# Fitting a nanobody to a strand edge on a NUDIX protein

An exposed β-strand edge offers a binder backbone hydrogen bonds, but water can satisfy those too. Recognition also requires side chains that suit the neighboring surface. On this target, a NUDIX domain-containing protein from Actinomycetes, that surface mixed nonpolar and aromatic residues with charges of both signs.

Target sequence: VVLPYDTGRGRVLLTRQFRYPAYVNDHPDGMLVEAAAGLLDADDPTAAVRRESAEELGVTLGPLTRVLAAYMSPGSVTERLHFFAAPYTPADRTGPGGGLEEDGEDIEVLEVPFSEALAMTRDGRIADGKTILLLQWAALDGPFAPGAGAA

Starting nanobody: DVQLVESGGGLVQPGGSLRLSCAASGRTFSDLAFGWFRQAPGKAREFVVAISWKGLITDAVSLEGRFTISRDNAKNTVYLQINSLRPEDTAVYYCASGRRLGFDGGPREEQYDYWGQGTLVTVSS

The two are predicted to dock like this:
Amino acid sequence: VVLPYDTGRGRVLLTRQFRYPAYVNDHPDGMLVEAAAGLLDADDPTAAVRRESAEELGVTLGPLTRVLAAYMSPGSVTERLHFFAAPYTPADRTGPGGGLEEDGEDIEVLEVPFSEALAMTRDGRIADGKTILLLQWAALDGPFAPGAGAA
Amino acid sequence: DVQLVESGGGLVQPGGSLRLSCAASGRTFSDLAFGWFRQAPGKAREFVVAISWKGLITDAVSLEGRFTISRDNAKNTVYLQINSLRPEDTAVYYCASGRRLGFDGGPREEQYDYWGQGTLVTVSS
Repeated sequence: VVLPYDTGRGRVLLTRQFRYPAYVNDHPDGMLVEAAAGLLDADDPTAAVRRESAEELGVTLGPLTRVLAAYMSPGSVTERLHFFAAPYTPADRTGPGGGLEEDGEDIEVLEVPFSEALAMTRDGRIADGKTILLLQWAALDGPFAPGAGAA
Repeated sequence: DVQLVESGGGLVQPGGSLRLSCAASGRTFSDLAFGWFRQAPGKAREFVVAISWKGLITDAVSLEGRFTISRDNAKNTVYLQINSLRPEDTAVYYCASGRRLGFDGGPREEQYDYWGQGTLVTVSS
């Protein structure tokens, strides 16, 4: 899972895509706003994150920071998610994103003001747990925390 | 008022491994971020990896997977583990530090106030 950020413009990159389980559970139109995520290769998770970012978001990321790893539903799912953050600039947005058509992916790329993205985690417009975690980490300890630009 | 001393450089064969050390003194170690940089002959110094004062690790784009930073607060020492060494890894490796740099440990060299003298790593061809 990765949060691309642009502190100079106060923006983050997210996705919007259909999630059938959310649709069945009466989420509006089944569309979730999420941080870009994919299956990690056990051998090289940072390369996997960069590949997924190019495919889903159309972005080439700067240096990757390893934020944390967490279980999301340990009572039923054994997977640990690995969380990353990386800078981007407008020049790094070199592709369309949207995922791989041969994999059946149809992903909308969203560039959102960080203050709006954070507000969306509080009012339910973002209801995906991994995405809420990263956005709130970014406000608390990450690139948008008070004093984050102090060097 | 922070002094950094690198050690552990030397001659290694391709495919080998090496661990560099950076001993820090002069200020409270736990308040410091650390970065490793390297400079090949005739080239600009480039970022390798950083560790923030809270322990978050940030990797350079081009060197991912072969370089691992760690810190030992009890010994006031930062390490760089280099695996699968290649001839193009031949460089002087520098340890750098600064107080409470950003969450990403400071991936740019101008963010760092304190620098070691460097330790030479030579990978035989």

All structures and binding effects described here were computed, not measured in experiments. Numbering runs sequentially along each chain rather than following an antibody scheme, and residues belong to the nanobody unless labeled as the target's.

In the starting model, CDR2 lay along the target strand. I57 and D59 made backbone hydrogen bonds to target R66 and L64, while K54 and D59 formed salt bridges with target D141 and R66, respectively. From CDR3, F103 rested against target Y5, T65, W137, G142 and P143. Each mutant was made from, and compared with, the best design so far.

## L101I and D104L

Combining L101I with D104L was predicted to be very harmful, leaving no reliable binding pose. Both positions are in CDR3, where L101 had lacked a stable contact and D104 had only grazed target Y5 and T65. Leucine removed a charge at 104, but such sparse contacts did not explain the loss.

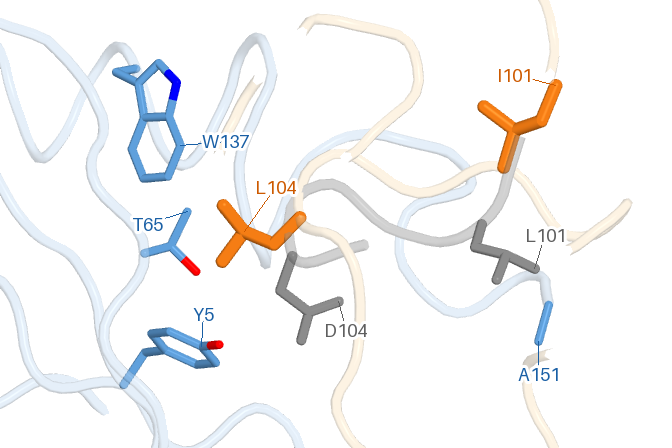
D104L and L101I on the earlier pose near target Y5, T65, W137 and A151, with old side chains gray, new ones orange and target residues blue. Throughout, dashed lines are the polar contacts of just the one model drawn; only those that persist from model to model count as bonds in the text.

## F103S and D104T

The prediction for F103S with D104T was strongly harmful, and the model could not place the nanobody with confidence. Serine is too small and polar to cover the patch around target W137 as phenylalanine had. That was a plausible cause, although D104T may have contributed.

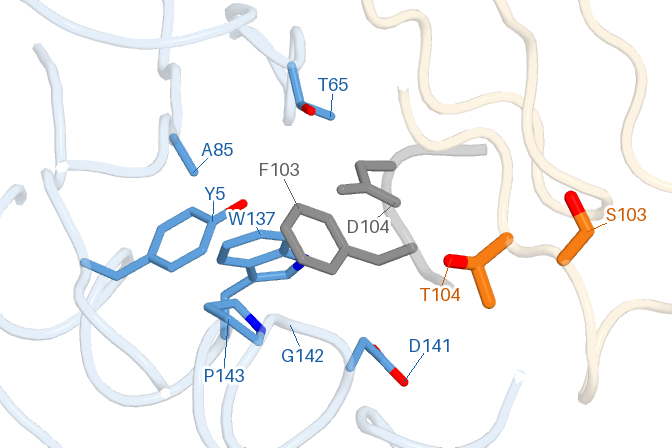
F103S and D104T on the earlier pose, with target Y5, T65, W137 and P143.

## L56I and G102P

L56I plus G102P was also predicted to do great harm, with no dependable pose. In CDR2, L56 had leaned on target T65, and isoleucine moved its branch closer to the backbone. G102 had no lasting contact, but proline restricts backbone angles and could have distorted CDR3 beside F103.

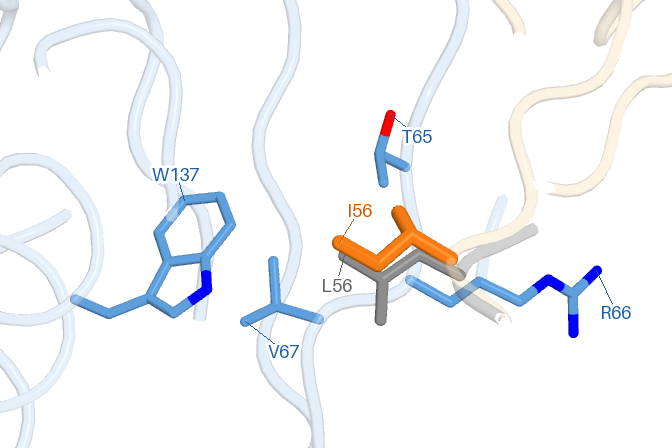
L56I on the earlier pose, beside target T65, R66, V67 and W137.

## D59N and D104T

Together, D59N and D104T were predicted to be severely harmful. Asparagine keeps roughly the shape of aspartate but lacks the charge needed for the salt bridge to target R66. With no trustworthy pose and a second substitution present, the importance of that charge remained an inference.

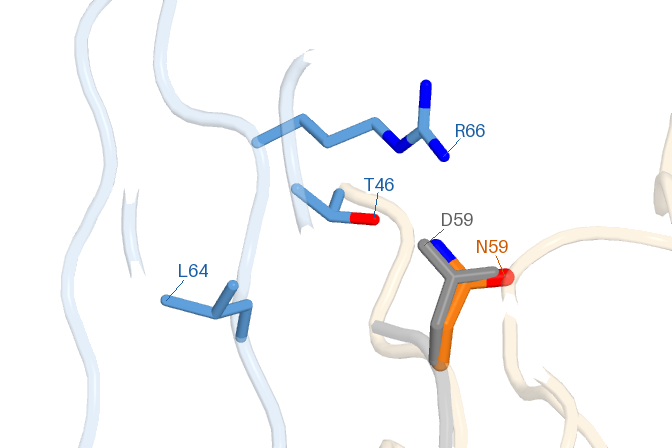
D59N on the earlier pose, near target T46, L64 and R66.

## D59E and P107L

A strongly harmful effect was predicted for D59E with P107L, and the binding position became uncertain. Glutamate preserved the charge but lengthened its reach, perhaps misaligning it with target R66. In CDR3, leucine replaced a rigid proline that had rested on target P63. Either change could have been responsible.

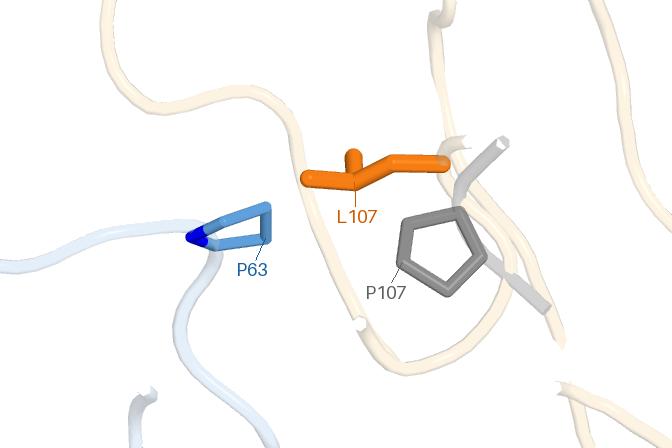
P107L on the earlier pose, next to target P63.

## G98Y and R108K

The G98Y and R108K mutant was predicted to be very harmful and gave no credible pose. Neither original residue had consistently touched the target, so contacts offered no explanation. A large ring replacing glycine at the base of CDR3 might have disturbed the loop's shape.

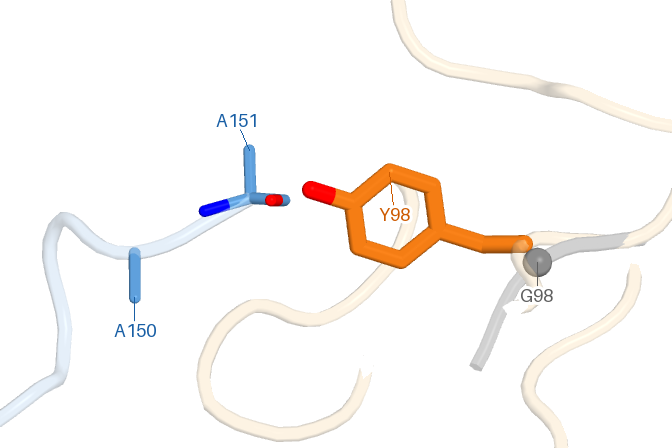
G98Y on the earlier pose, with target A150 and A151.

## I57A and F103L

Pairing I57A with F103L was predicted to cause major harm, leaving the complex poorly defined. I57 had bonded to target R66 through its backbone, which alanine retains, though the lost bulk might have supported CDR2. Leucine kept position 103 nonpolar but gave up the flat aromatic face.

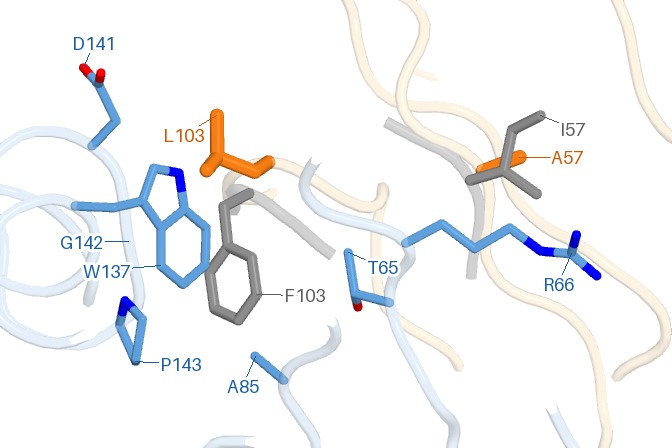
F103L and I57A on the earlier pose, with target T65, R66, W137 and P143.

## D59L and L101A

D59L with L101A proved highly harmful in the prediction, which found no convincing pose. Leucine cannot form a salt bridge with target R66. Because L101 had no steady partner on the target, position 59 was the likelier cause, though it was not tested alone.

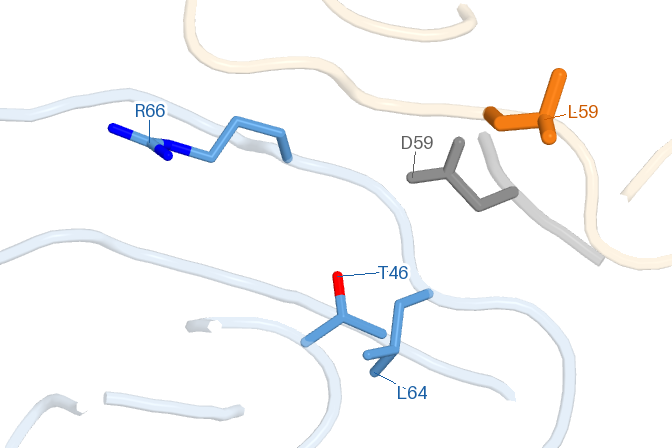
D59L with target T46, L64 and R66.

## I57L and T58A

For I57L and T58A, the predicted effect was again very harmful, without a reliable pose. T58 had touched target P63 and both packed against and hydrogen-bonded to target T65. Alanine removed its hydroxyl and some bulk. Both original residues were also β-branched, a shape that favors the extended backbone used in strand pairing.

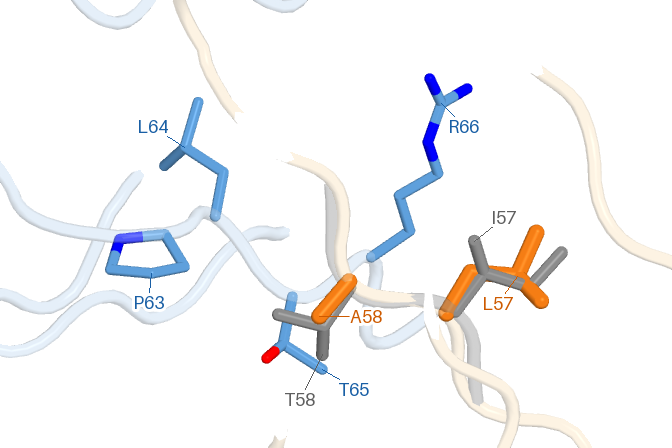
T58A and I57L on the earlier pose, along target P63, L64, T65 and R66.

## I57F and F103V

Introducing I57F and F103V was predicted to be deeply harmful, and no clear pose emerged. The mutant added a ring where the backbone had supplied the contact with target R66, and removed one that had covered a broad patch. Valine probably reached less of that surface.

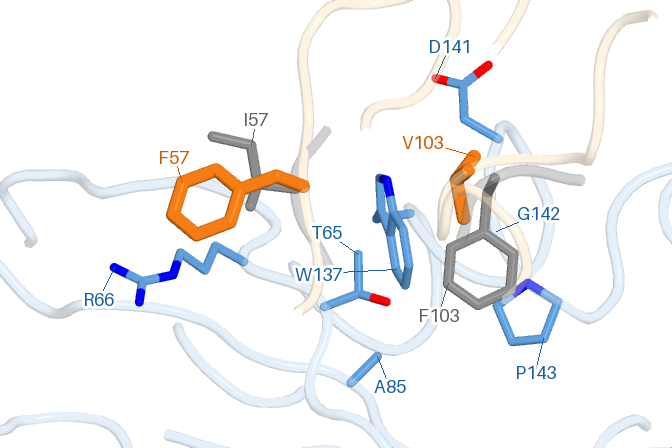
F103V and I57F on the earlier pose, with target T65, R66, W137 and P143.

## L56V and L101W

Substantial harm was predicted for L56V with L101W, whose placement on the target was unresolved. Valine shortened the side chain that had met target T65 and may have left a gap. Tryptophan added considerable bulk at a position with no established contact.

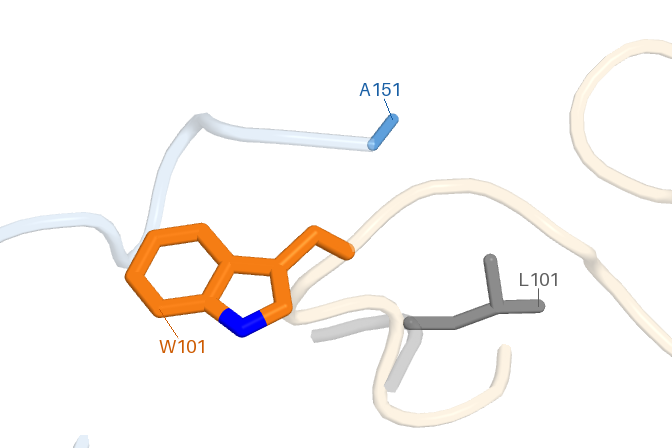
L101W on the earlier pose, near target A151.

## L56I and D59H

L56I and D59H were jointly predicted to be very harmful, again without a dependable pose. Histidine could not offer target R66 a negative charge, and isoleucine reshaped the side chain that had touched target T65. Their effects could not be separated.

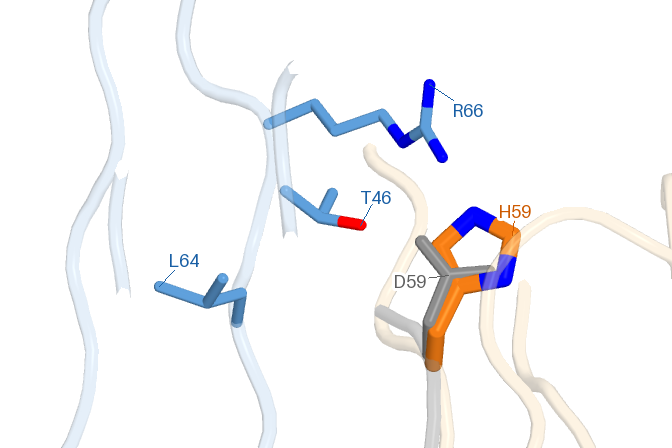
D59H on the earlier pose, with target T46, L64 and R66.

## T58A and F103I

The model predicted T58A with F103I to be severely harmful and settled on no reliable pose. Both original side chains had touched target T65, so trimming them together may have weakened a shared contact. The starting design remained the best design so far.

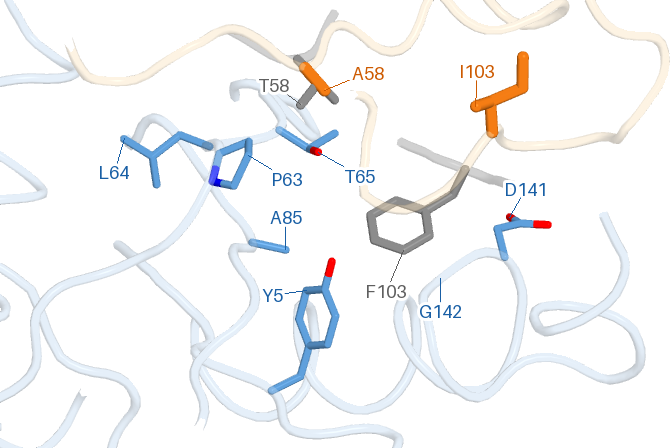
F103I and T58A on the earlier pose, with target Y5, P63, T65 and G142.

## L101H and P107Y

L101H with P107Y was predicted to be helpful. Y107 kept the contact with target P63 and extended to target P87, while framework F47 also came to rest on target P63. Aromatic faces pack well against proline rings, which may explain the gain. H101, like the leucine before it, made no steady contact, though an indirect contribution was possible. Both substitutions were carried forward in the new best design so far.

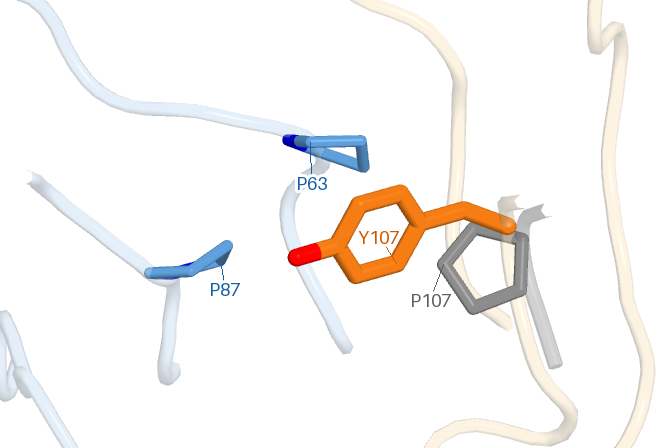
P107Y with target P63 and P87.

## F103I and G106D

On this new background, F103I with G106D was predicted to be harmful, although a pose persisted. I103 still touched target T65, W137 and P143 but lost target Y5 and G142, and both L56 and T58 stopped packing on target T65. D106, like the glycine it replaced in CDR3, had no stable partner.

New contacts from D104 to target T7 and from K54 to target D141 did not compensate. The smaller side chain at 103 probably fitted less well, though the loss of glycine's flexibility could also have mattered. Neither substitution was kept.

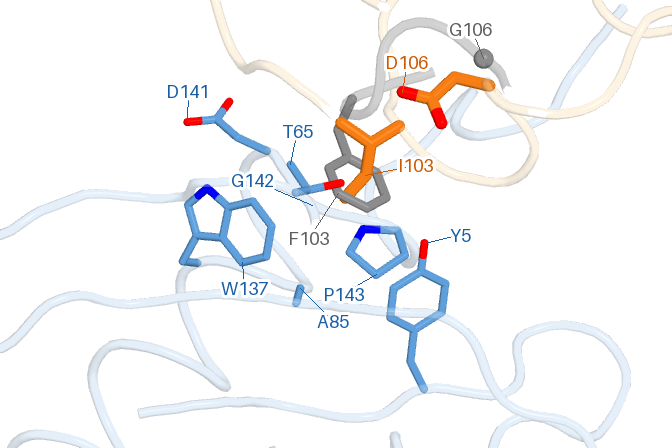
F103I and G106D, with target Y5, T65, W137, G142 and P143.

## L56Y and R99I

A helpful effect was predicted for L56Y with R99I. Where leucine had touched target T65, tyrosine packed against target V67, W137 and D141 and hydrogen-bonded to the latter two. A ring with a polar tip seemed well suited to this mixed surface. Framework V61 gained contact with target P63 as F47 lost it.

Position 99 in CDR3 had no steady contact before or after, making Y56 the likelier, though unproven, source of the gain. Both substitutions joined the best design so far.

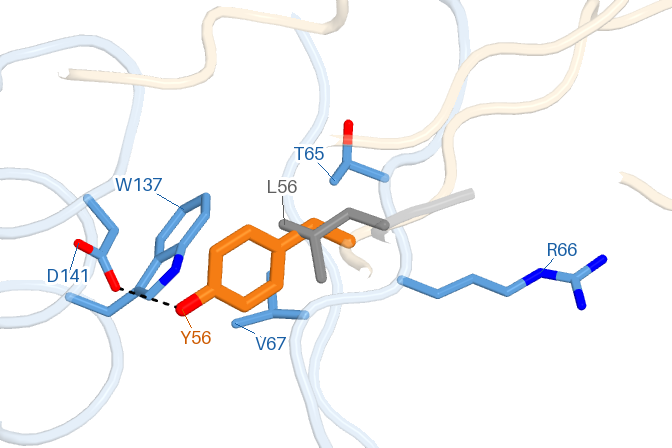
L56Y with target T65, R66, V67, W137 and D141.

## K54R and D59Y

K54R combined with D59Y was predicted to be harmful. Arginine preserved the salt bridge to target D141 but not lysine's packing there. Y59 lay against target R66, yet both the salt bridge and the backbone hydrogen bond to target L64 disappeared. Packing was apparently a poor exchange for those polar bonds, and the mutant was not kept.

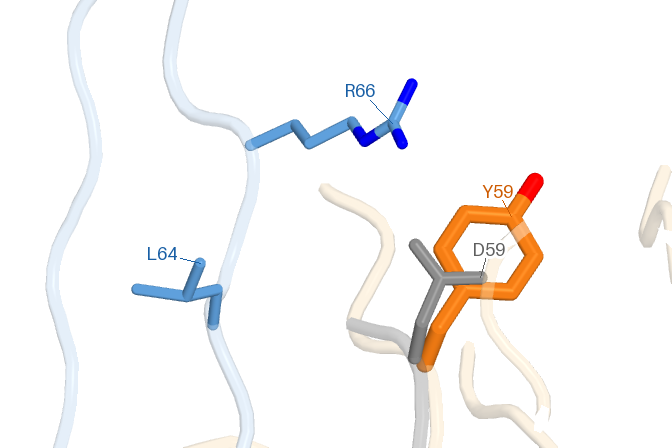
D59Y beside target L64 and R66.

## The final design

The best design overall carried L56Y, R99I, L101H and P107Y. It was predicted to bind far better than the starting nanobody, with moderate confidence in the modeled interface.

Final sequence: DVQLVESGGGLVQPGGSLRLSCAASGRTFSDLAFGWFRQAPGKAREFVVAISWKGYITDAVSLEGRFTISRDNAKNTVYLQINSLRPEDTAVYYCASGIRHGFDGGYREEQYDYWGQGTLVTVSS

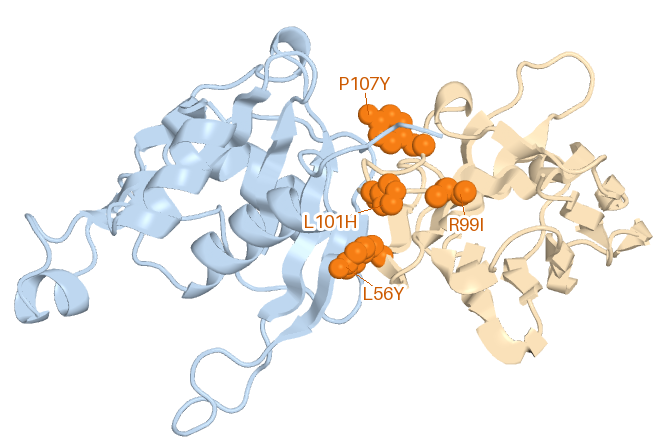
The whole final complex, with the target pale blue, the nanobody pale orange and side chains differing from the start as orange spheres.

## What this target wants from a binder

The predictions favored a CDR2 paired with the target strand through the backbones of I57 and D59, with T58 hydrogen-bonding to target T65. Complementary charges surrounded this pairing: K54 met target D141, D59 met target R66, and framework E64 met target R50.

Around that core, the favored designs had aromatic side chains. Tyrosine at 56 combined packing with hydrogen bonds to target W137 and D141, while tyrosine at 107 spanned target P63 and P87. Phenylalanine remained preferred at 103, although its contacts shifted in the final model to packing on target T65 and a backbone bond with target D141. Beside it, D104 hydrogen-bonded to target Y5.

The predictions argued against replacing I57, D59 or D104, shrinking T58 or F103, using β-branched residues at 56, and replacing CDR3 glycines. Because every mutant carried paired substitutions, these preferences remained inferences, best supported at 59 and 103, where many different replacements all appeared in mutants predicted to be harmful.